User: The target is a putative SAM-dependent methyltransferase from Desulfitobacteriaceae: MTFSLTLGPRLQSVASLVPLGARLGDIGTDHAYLPIALVEGRKITQAVAVDVHEGPFQSALAAVKLRRLEEVIDVRFGDGLKPLKAGEVDVLTLAGMGGKTMLEIFKARPEVLDFVTDLIVQPQGGEGAVRLSLLNSRWLLKTEQLIKEEERIYTVMAFSREEGCNLADLTLMKDVWYQRLSSRILEGTRSAEYQTIIDKLVWHFGPLILEEHSNLLQENLADYCVMLKRRLEQMKQSNKSETLERIKEVSEELALVEGIIEWQ

The starting binder is a nanobody: QVQLVESGGGLVQAGGTLKLSCAASGSISRFLVMAWYRQAPGKQRELVASINRFDFTKYADSVKGRFTISKDNAENTLYLRMNSLKPEDTAVYYCKAIHRLSGSVYSYWGQGTQVTVSS

Modelled complex:
């Protein structure tokens, strides 16, 4: 074939983080475009591609066959890591799925993970939970980045057993935000409530992403502010005391996100 | 890359003062965080103090008011001034730096310097 496969920006960001020479397992592979692009680009020589849904599985088989890569890309039908043998892959990619689903996949086959040195993930929701769960399992956060595709902003993260920041390191970076945002504390807010909201925001947006000044972060923060303002407007049409306490909580969160924007 | 070399440890009597230095092989002005950790025999390594690139500091409760972390960007050196030393401060003291390079984050440790506080 003389035609090169071109990945969209989201999958290209994932591909860029796969180590040279990786023994790759691509979970939820869909059309297998990621492992195909990596093999054709000579970043890796072989891969396993897994999908649990029959349509995506058949699409992956067809794409691999069309590219004449059947001998080096093994397409398997199954749930998460279940079709994998421990030790056959040392890098996993999981893109385009919910964070909760990713964590369930990891929990199901810890013996497969024992041989994996790098995880490259692109969760759709639950980004904070993915960060914390992997860090608590002694994975190191090596890279996190924002990428825009078709008017949506995605988070791509790389974790390593060997290189990066552990939970304690990232907590040092997170805790600086308590000082950075201290002027944004609304009257009557207790220190513990304030810190809990900041913790939520830092794990949601990304502790390393927040240390970089990027246009995509600014867009992400602005969108989050719009969402909070809409929630406040809806809640202000109620006169219940529970709703008033909720309004105070969301107002505190909004003030803190606005503070993050100004720091940037 | 970055190499961190601690110095200034030694034996000191309780109530005494020491100043630790951590010389970096590269520019420290762009490090995200630098920190001092310590490890007493049989214990886990613990944070003593940290300083970020904007000079915000954090201290462990056990050393607040006695220890001061600082850095000198021109000399690429991190300091820990330790006053009113106690036998409980006896430990190997480690320098740590967190640095972002080419989108990735790296942490570096020094080899440590022994501090011994006699009663």
């Amino acid at each position: 074939m003389t035609f090169s496969l071109t990945l969209g920006p989201r999958l290209q960001s994932v591909a860029s983080l796969v180590p040279l020479g990786a023994r790759l397992g691509d979970i939820g592979t869909d059309h297998a475009y990621l492992p195909i692009a990596l093999v054709e680009g000579r970043k890796i020589t072989q891969a396993v591609a897994v999908d649990v849904h029959e349509g995506p599985f058949q699409s992956a088989l067809a794409a691999v066959k069309l590219r004449r890569l059947e001998e080096v890309i093994d397409v398997r039908f199954g749930d998460g890591l279940k079709p994998l043998k421990a030790g056959e892959v040392d890098v996993l990619t999981l893109a385009g799925m919910g964070g909760k689903t990713m964590l369930e996949i990891f929990k199901a086959r810890p013996e497969v993970l024992d041989f994996v040195t790098d995880l490259i993930v692109q969760p759709q929701g639950g980004e904070g939970a993915v960060r914390l769960s992997l860090l608590n399992s002694r994975w190191l956060l090596k890279t996190e980045q924002l990428i825009k595709e078709e008017e949506r902003i995605y988070t791509v993260m790389a974790f390593s057993r060997e290189e990066g920041c552990n939970l304690a390191d990232l907590t040092l970076m997170k805790d600086v935000w308590y000082q950075r945002l201290s002027s944004r504390i609304l009257e009557g807010t207790r220190s513990a409530e304030y810190q809990t909201i900041i913790d939520k925001l830092v794990w949601h947006f990304g502790p390393l992403i927040l240390e970089e000044h990027s246009n995509l972060l600014q867009e992400n923060l602005a969108d989050y502010c719009v969402m909070l303002k809409r929630r406040l407007e809806q809640m202000k049409q109620s006169n219940k005391s529970e709703t008033l306490e909720r309004i105070k909580e969301v107002s505190e969160e909004l003030a803190l996100v606005e503070g993050i924007i100004e720091w940037q | 890359q970055v190499q961190l070399v601690e110095s200034g440890g030694g034996l000191v009597q309780a109530g005494g003062t020491l100043k630790l230095s951590c010389a970096a092989s590269g520019s420290i002005s762009r490090f995200l965080v630098m920190a001092w950790y310590r490890q007493a025999p049989g214990k886990q390594r613990e944070l003593v103090a940290s300083i970020n690139r904007f000079d915000f500091t954090k201290y462990a409760d056990s050393v607040k008011g006695r220890f001061t972390i600082s850095k000198d960007n021109a000399e690429n050196t991190l300091y820990l001034r330790m006053n009113s030393l106690k036998p409980e401060d006896t430990a190997v003291y480690y320098c740590k730096a967190i640095h972002r390079l080419s989108g990735s984050v790296y942490s570096y440790w020094g080899q440590g310097t022994q501090v011994t506080v006699s009663s």

How does it sit?

Expert: Its CDR1 and CDR2 lie against the target's helical residues L172, M173, V176 and Q179, while CDR3 reaches the target's strand at K142 and T143 and the nearby L208 and E212. Binder K58 and K96 form salt bridges with target D175 and D169. Numbering is sequential along each chain, not an antibody scheme. The structures and each mutation's effects are inferred from computer predictions, not measured.

User: In CDR3, R100 lies against target L208 and E212, hydrogen-bonding to the former's backbone and forming a salt bridge with the latter. Is R100N predicted to weaken binding?

Expert: Yes. N100 hydrogen-bonds to E212 but loses the salt bridge and packing, probably because it is too short and polar to cover L208. The starting sequence remains the working design.

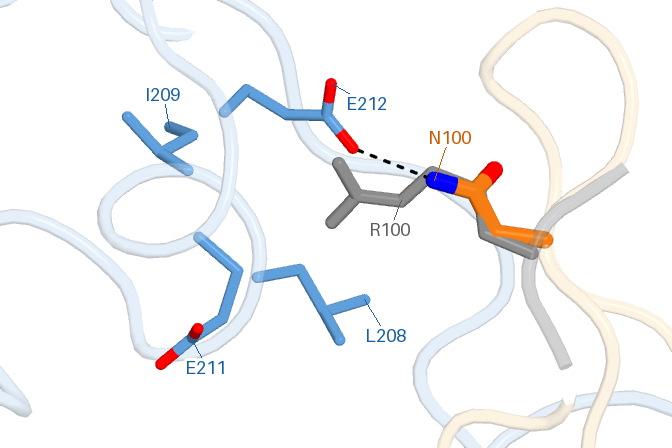
R100N near target L208 and E212, with the old side chain gray, the new one orange and target residues blue. The close-ups each come from a single predicted structure, whose polar contacts are dashed; a bond that most other predictions lack is treated as absent in the text.

User: G103, also in CDR3, only grazes target K142 and T143. Is G103Q a neutral change?

Expert: Yes, it is predicted to be neutral and is not kept. Q103 makes a backbone hydrogen bond to T143, with no evident benefit.

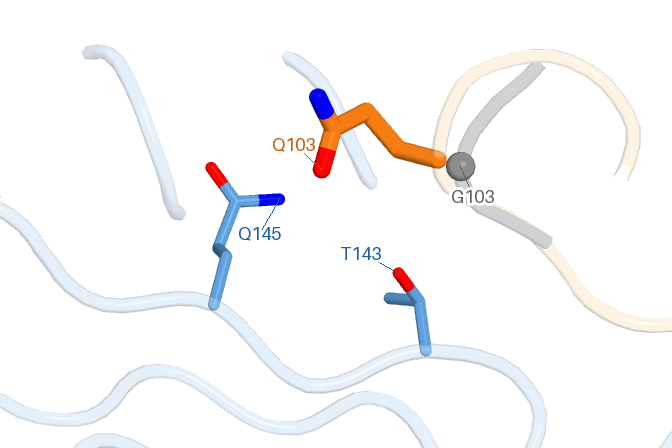
G103Q beside target T143 and Q145.

User: Back to R100 and its contacts with target L208 and E212. Is R100L predicted to improve on the working design?

Expert: Yes, and it becomes the working design. L100 packs against both residues, and binder S102 and G103 gain backbone hydrogen bonds to target E212 and E144. Together with R100N, this suggests nonpolar coverage matters more here than the salt bridge.

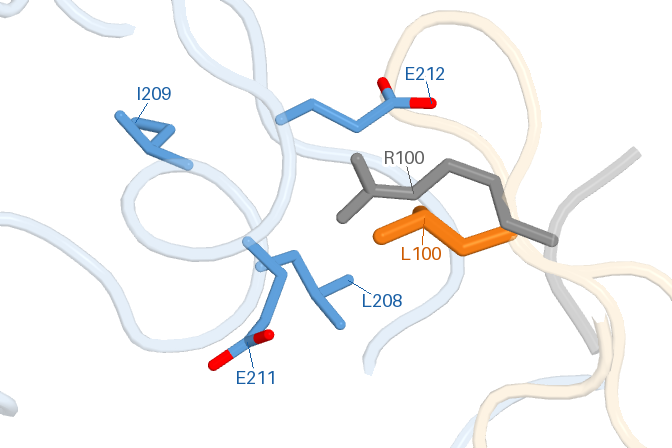
R100L among target L208, E211 and E212.

User: G103 now hydrogen-bonds through its backbone to target E144 and E212. How does G103M rank against the working design?

Expert: Below it in predicted binding. M103 rests against target Q145 and E212, but those hydrogen bonds disappear, as does the one from binder S102. Glutamine was tolerated before R100L, so the cost may lie in disturbing the loop's new arrangement.

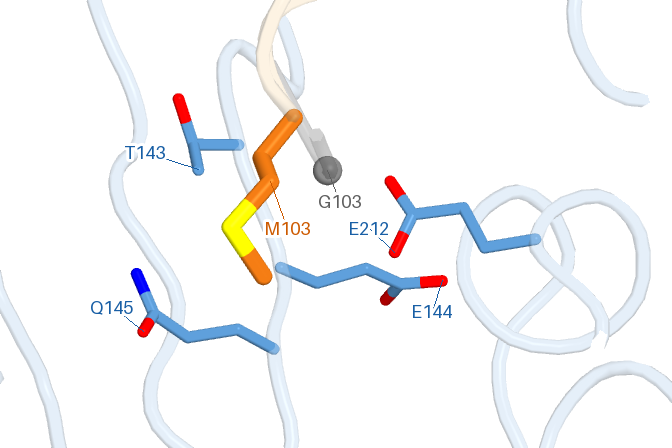
G103M near target E144, Q145 and E212.

User: V105 in CDR3 pairs backbones with target K142 and nestles against K142, G164, C165 and L208. Would V105R bind better or worse?

Expert: Far worse, by prediction. R105 scarcely reaches K142, the backbone pairing is lost and the binder shifts. A long, charged side chain probably cannot fit this snug, largely nonpolar site.

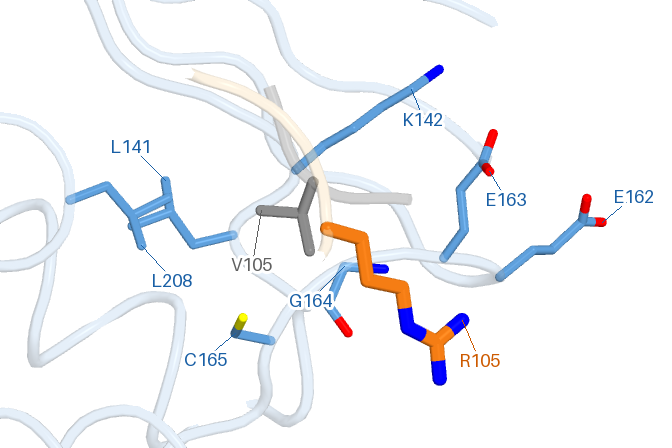
V105R by target K142, G164, C165 and L208.

User: T57 in CDR2 just brushes target L172, and L100 lies on target L208 and E212. True or false: T57W with L100Y would cost binding.

Expert: True, the predicted loss is large. W57 finds no stable contact, Y100 leaves L208 for target E211 and E212, and the pose moves. Either bulky ring could be responsible.

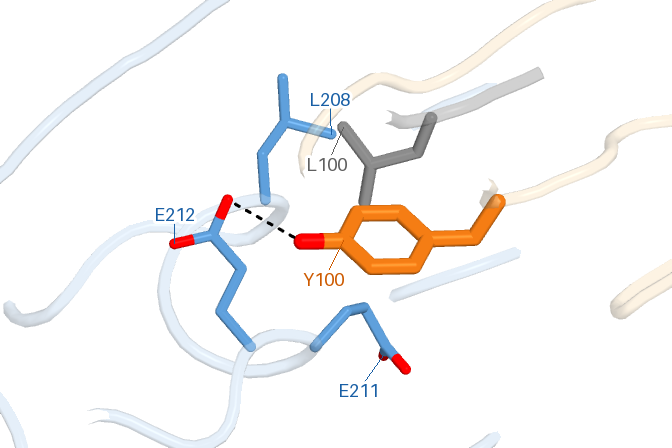
L100Y beside target L208, E211 and E212.

User: N52 in CDR2 touches target L172 and M173, hydrogen-bonding to the L172 backbone. S104 in CDR3 touches and hydrogen-bonds to target T143. Do N52F and S104F together weaken binding?

Expert: No, they are predicted to strengthen it, and both join the working design. F52 covers target L172, M173 and V176, while F104 meets target L17 and T143. Burying more nonpolar surface plausibly outweighs the lost hydrogen bonds, though this trial cannot divide the credit.

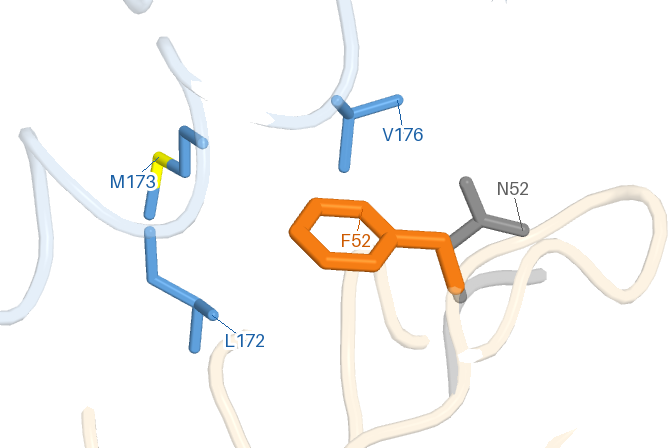
N52F at target L172, M173 and V176, with the old binder laid onto the new pose.

User: F54 in CDR2 now makes only glancing contact with target W263. Is F54D neutral?

Expert: No, it is predicted to be beneficial and is carried forward. D54 forms a salt bridge with target R180 and a hydrogen bond to W263. An underused ring gives way to a carboxylate that suits the neighboring positive charge, which likely explains the gain.

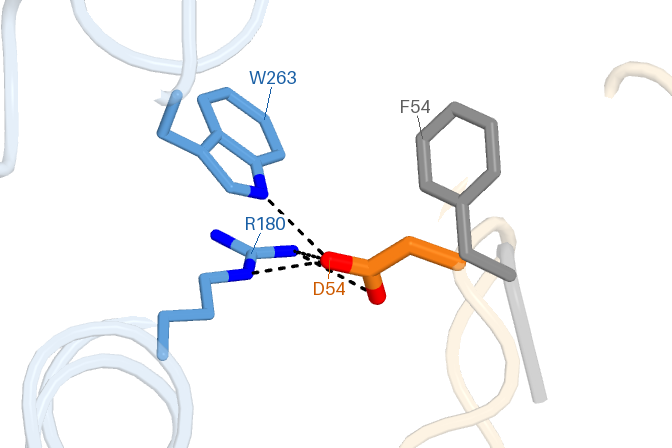
F54D with target R180 and W263.

User: K58 in CDR2 has its salt bridge to target D175, and V105 sits among target K142, G164, C165 and L208. Is K58Q with V105A an improvement?

Expert: No, predicted binding is roughly equal, so neither is kept. Q58 loses the salt bridge, while A105 retains the K142 backbone pairing and contact with L208. A small nonpolar residue seems sufficient to keep that backbone seated.

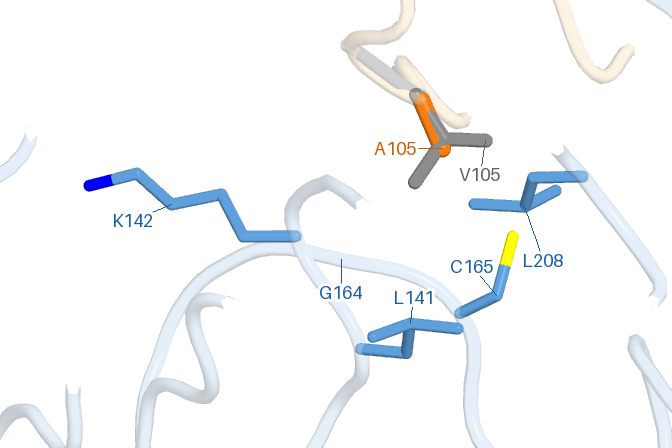
V105A near target K142, C165 and L208.

User: F56 in CDR2 leans on target V176, Q179 and R180. Where does F56I rank?

Expert: Level with the working design in predicted binding, so F56 stays. I56 touches the same residues, suggesting that this spot needs hydrophobic bulk but not necessarily a ring.

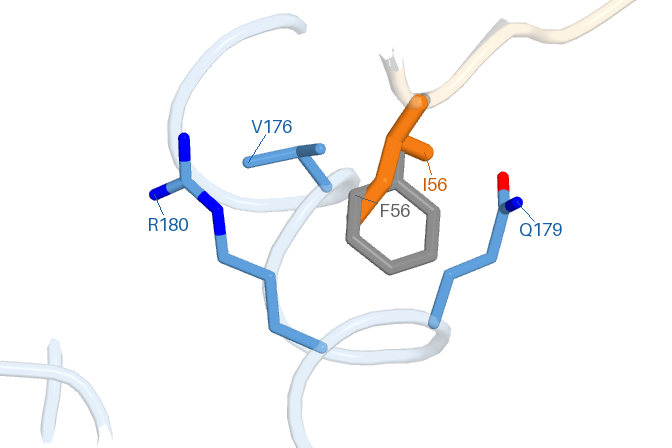
F56I against target V176, Q179 and R180.

User: V33 in CDR1 now barely reaches target L172. Would V33I bind better or worse?

Expert: Neither, it is predicted to be about the same and is not adopted. I33 reaches target M173, but binder F52 already covers that residue, so the extra contact may add little.

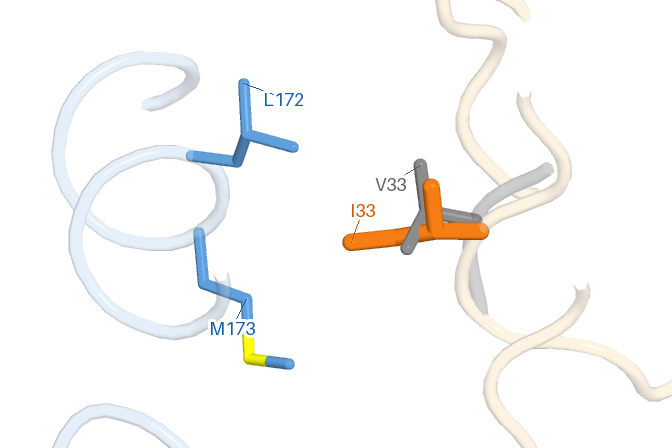
V33I beside target L172 and M173.

User: F104 rests on target L17 and T143. True or false: reverting it with F104S would cost binding.

Expert: False, predicted binding is retained, though the working design keeps F104. S104 restores its hydrogen bond to T143. Since the ring appears dispensable, N52F probably supplied most of the earlier pair's gain.

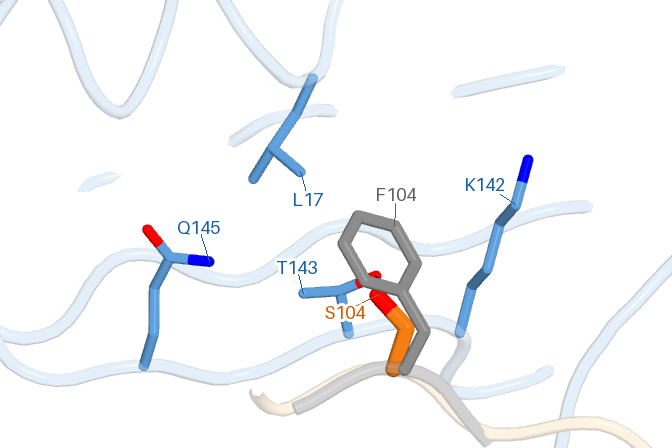
F104S near target L17 and T143.

User: K58 pairs with target D175, and S102 in CDR3 skims target E212. Does K58Q with S102N weaken binding?

Expert: No, predicted binding looks unaffected, and neither is kept. Q58 lies against D175 without a salt bridge, and N102 remains peripheral. Both trials with K58Q suggest that this charge pair contributes little.

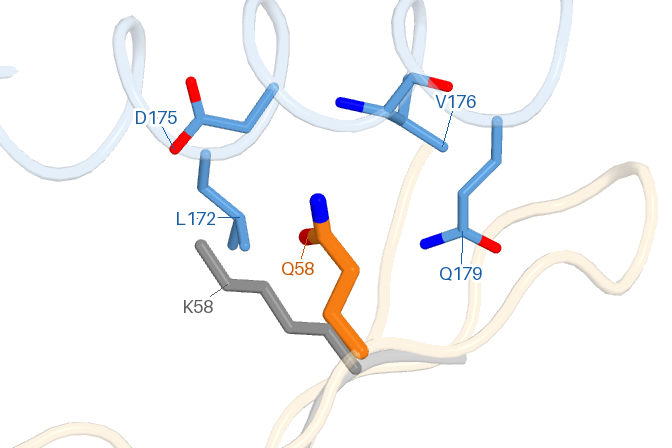
K58Q near target L172, D175 and Q179.

User: V33 still only grazes target L172. Is V33A neutral?

Expert: No, it is predicted to be detrimental. A33 grazes L172 too, so its own contacts do not explain the drop. Elsewhere, binder D54 and T57 lose hydrogen bonds to target W263 and Q179, and binder R53 approaches the like-charged target R180. Valine's bulk may help position CDR2.

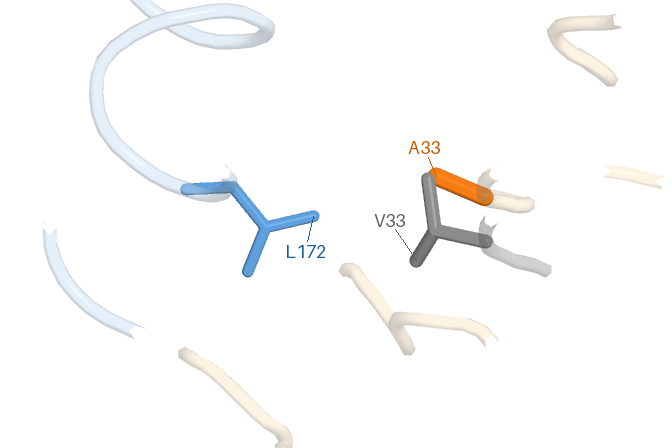
V33A beside target L172.

User: Besides V33 at the edge of target L172, there is H99 in CDR3, which has no lasting target contact. Does V33I with H99Q improve on the working design?

Expert: No, the prediction is about even, and both are left out. I33 touches target L172 and M173, while Q99 stays off the interface. That agrees with V33I alone.

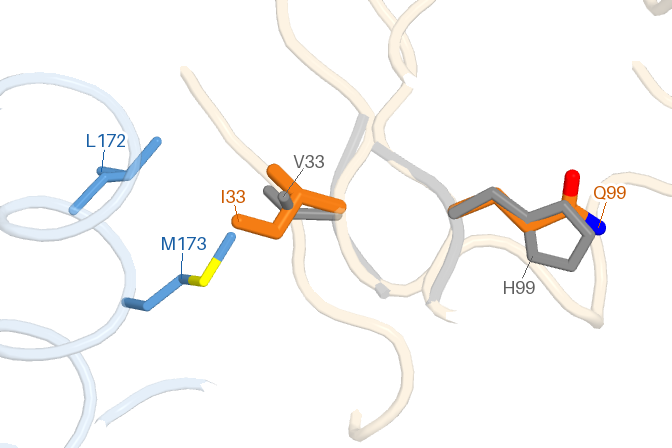
V33I and H99Q, with target L172 and M173.

User: How does V33M rank, given valine's marginal contact with target L172?

Expert: Level in predicted binding, so V33 stays. M33 settles against L172, while binder T57 loses its hydrogen bond to target Q179. This position seems to need at least valine's size, with no reward for more.

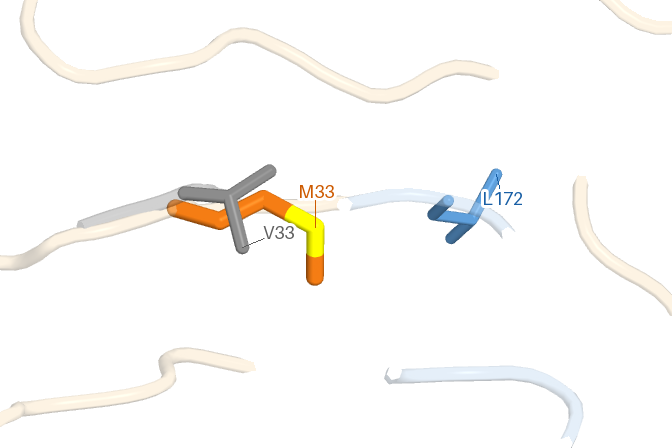
V33M next to target L172.

User: F52 covers target L172, M173 and V176, and V105 pairs with the target's K142 backbone beside G164, C165 and L208. Would F52I with V105D bind better or worse?

Expert: Far worse, by prediction, so neither is kept. The variant has no reliable placement on the target, so its contacts cannot be read. A charge at 105 may be unwelcome, as V105R suggests, but losing the F52 ring could also contribute.

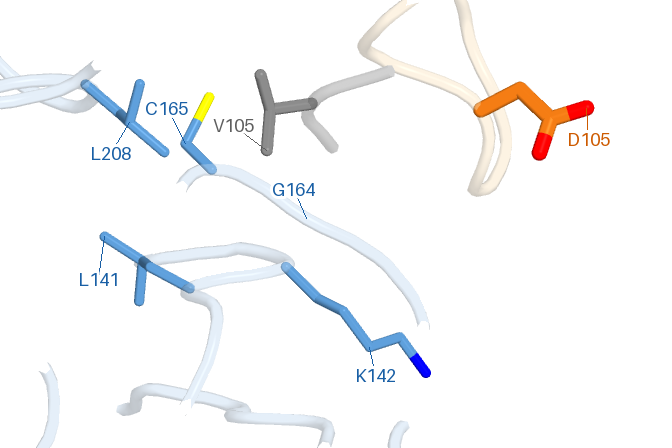
V105D near target K142, C165 and L208, with the variant laid onto the earlier design's pose.

User: Which design is best overall?

Expert: The one carrying N52F, F54D, R100L and S104F, which has a confidently modelled interface and far better predicted binding than the start: QVQLVESGGGLVQAGGTLKLSCAASGSISRFLVMAWYRQAPGKQRELVASIFRDDFTKYADSVKGRFTISKDNAENTLYLRMNSLKPEDTAVYYCKAIHLLSGFVYSYWGQGTQVTVSS

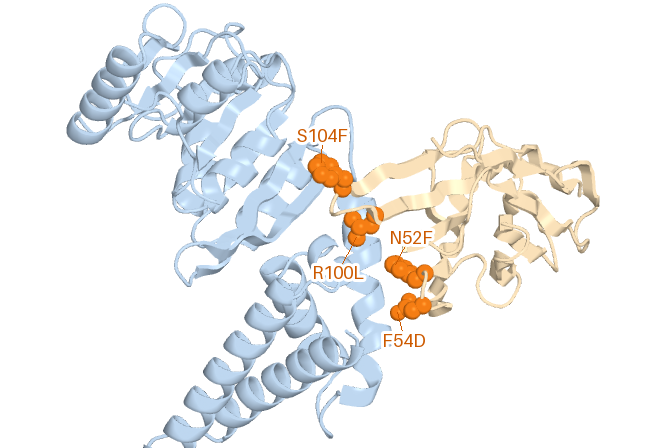
The final complex, with the target pale blue, the binder pale orange and side chains that differ from the start as orange spheres.

User: What does this target want from a binder?

Expert: The predictions favor nonpolar coverage at both ends of the interface. On the target's helix, binder F52 covers L172, M173 and V176, with phenylalanine or isoleucine at 56 and a hydrophobic residue at least as large as valine at 33. At the other end, they favor leucine at 100 against target L208 and a small nonpolar residue at 105 that preserves backbone pairing with target K142.

Charge helps selectively in these models. Aspartate at binder 54 suits target R180 and W263, whereas the salt bridges from binder 58 and 100 are dispensable, and the one from K96 is untested. Binder 104 accepts serine or phenylalanine.

The predictions disfavor alanine at 33, asparagine at 100, methionine at 103 and arginine at 105. They also argue against T57W with L100Y and F52I with V105D, though blame within each pair is unresolved.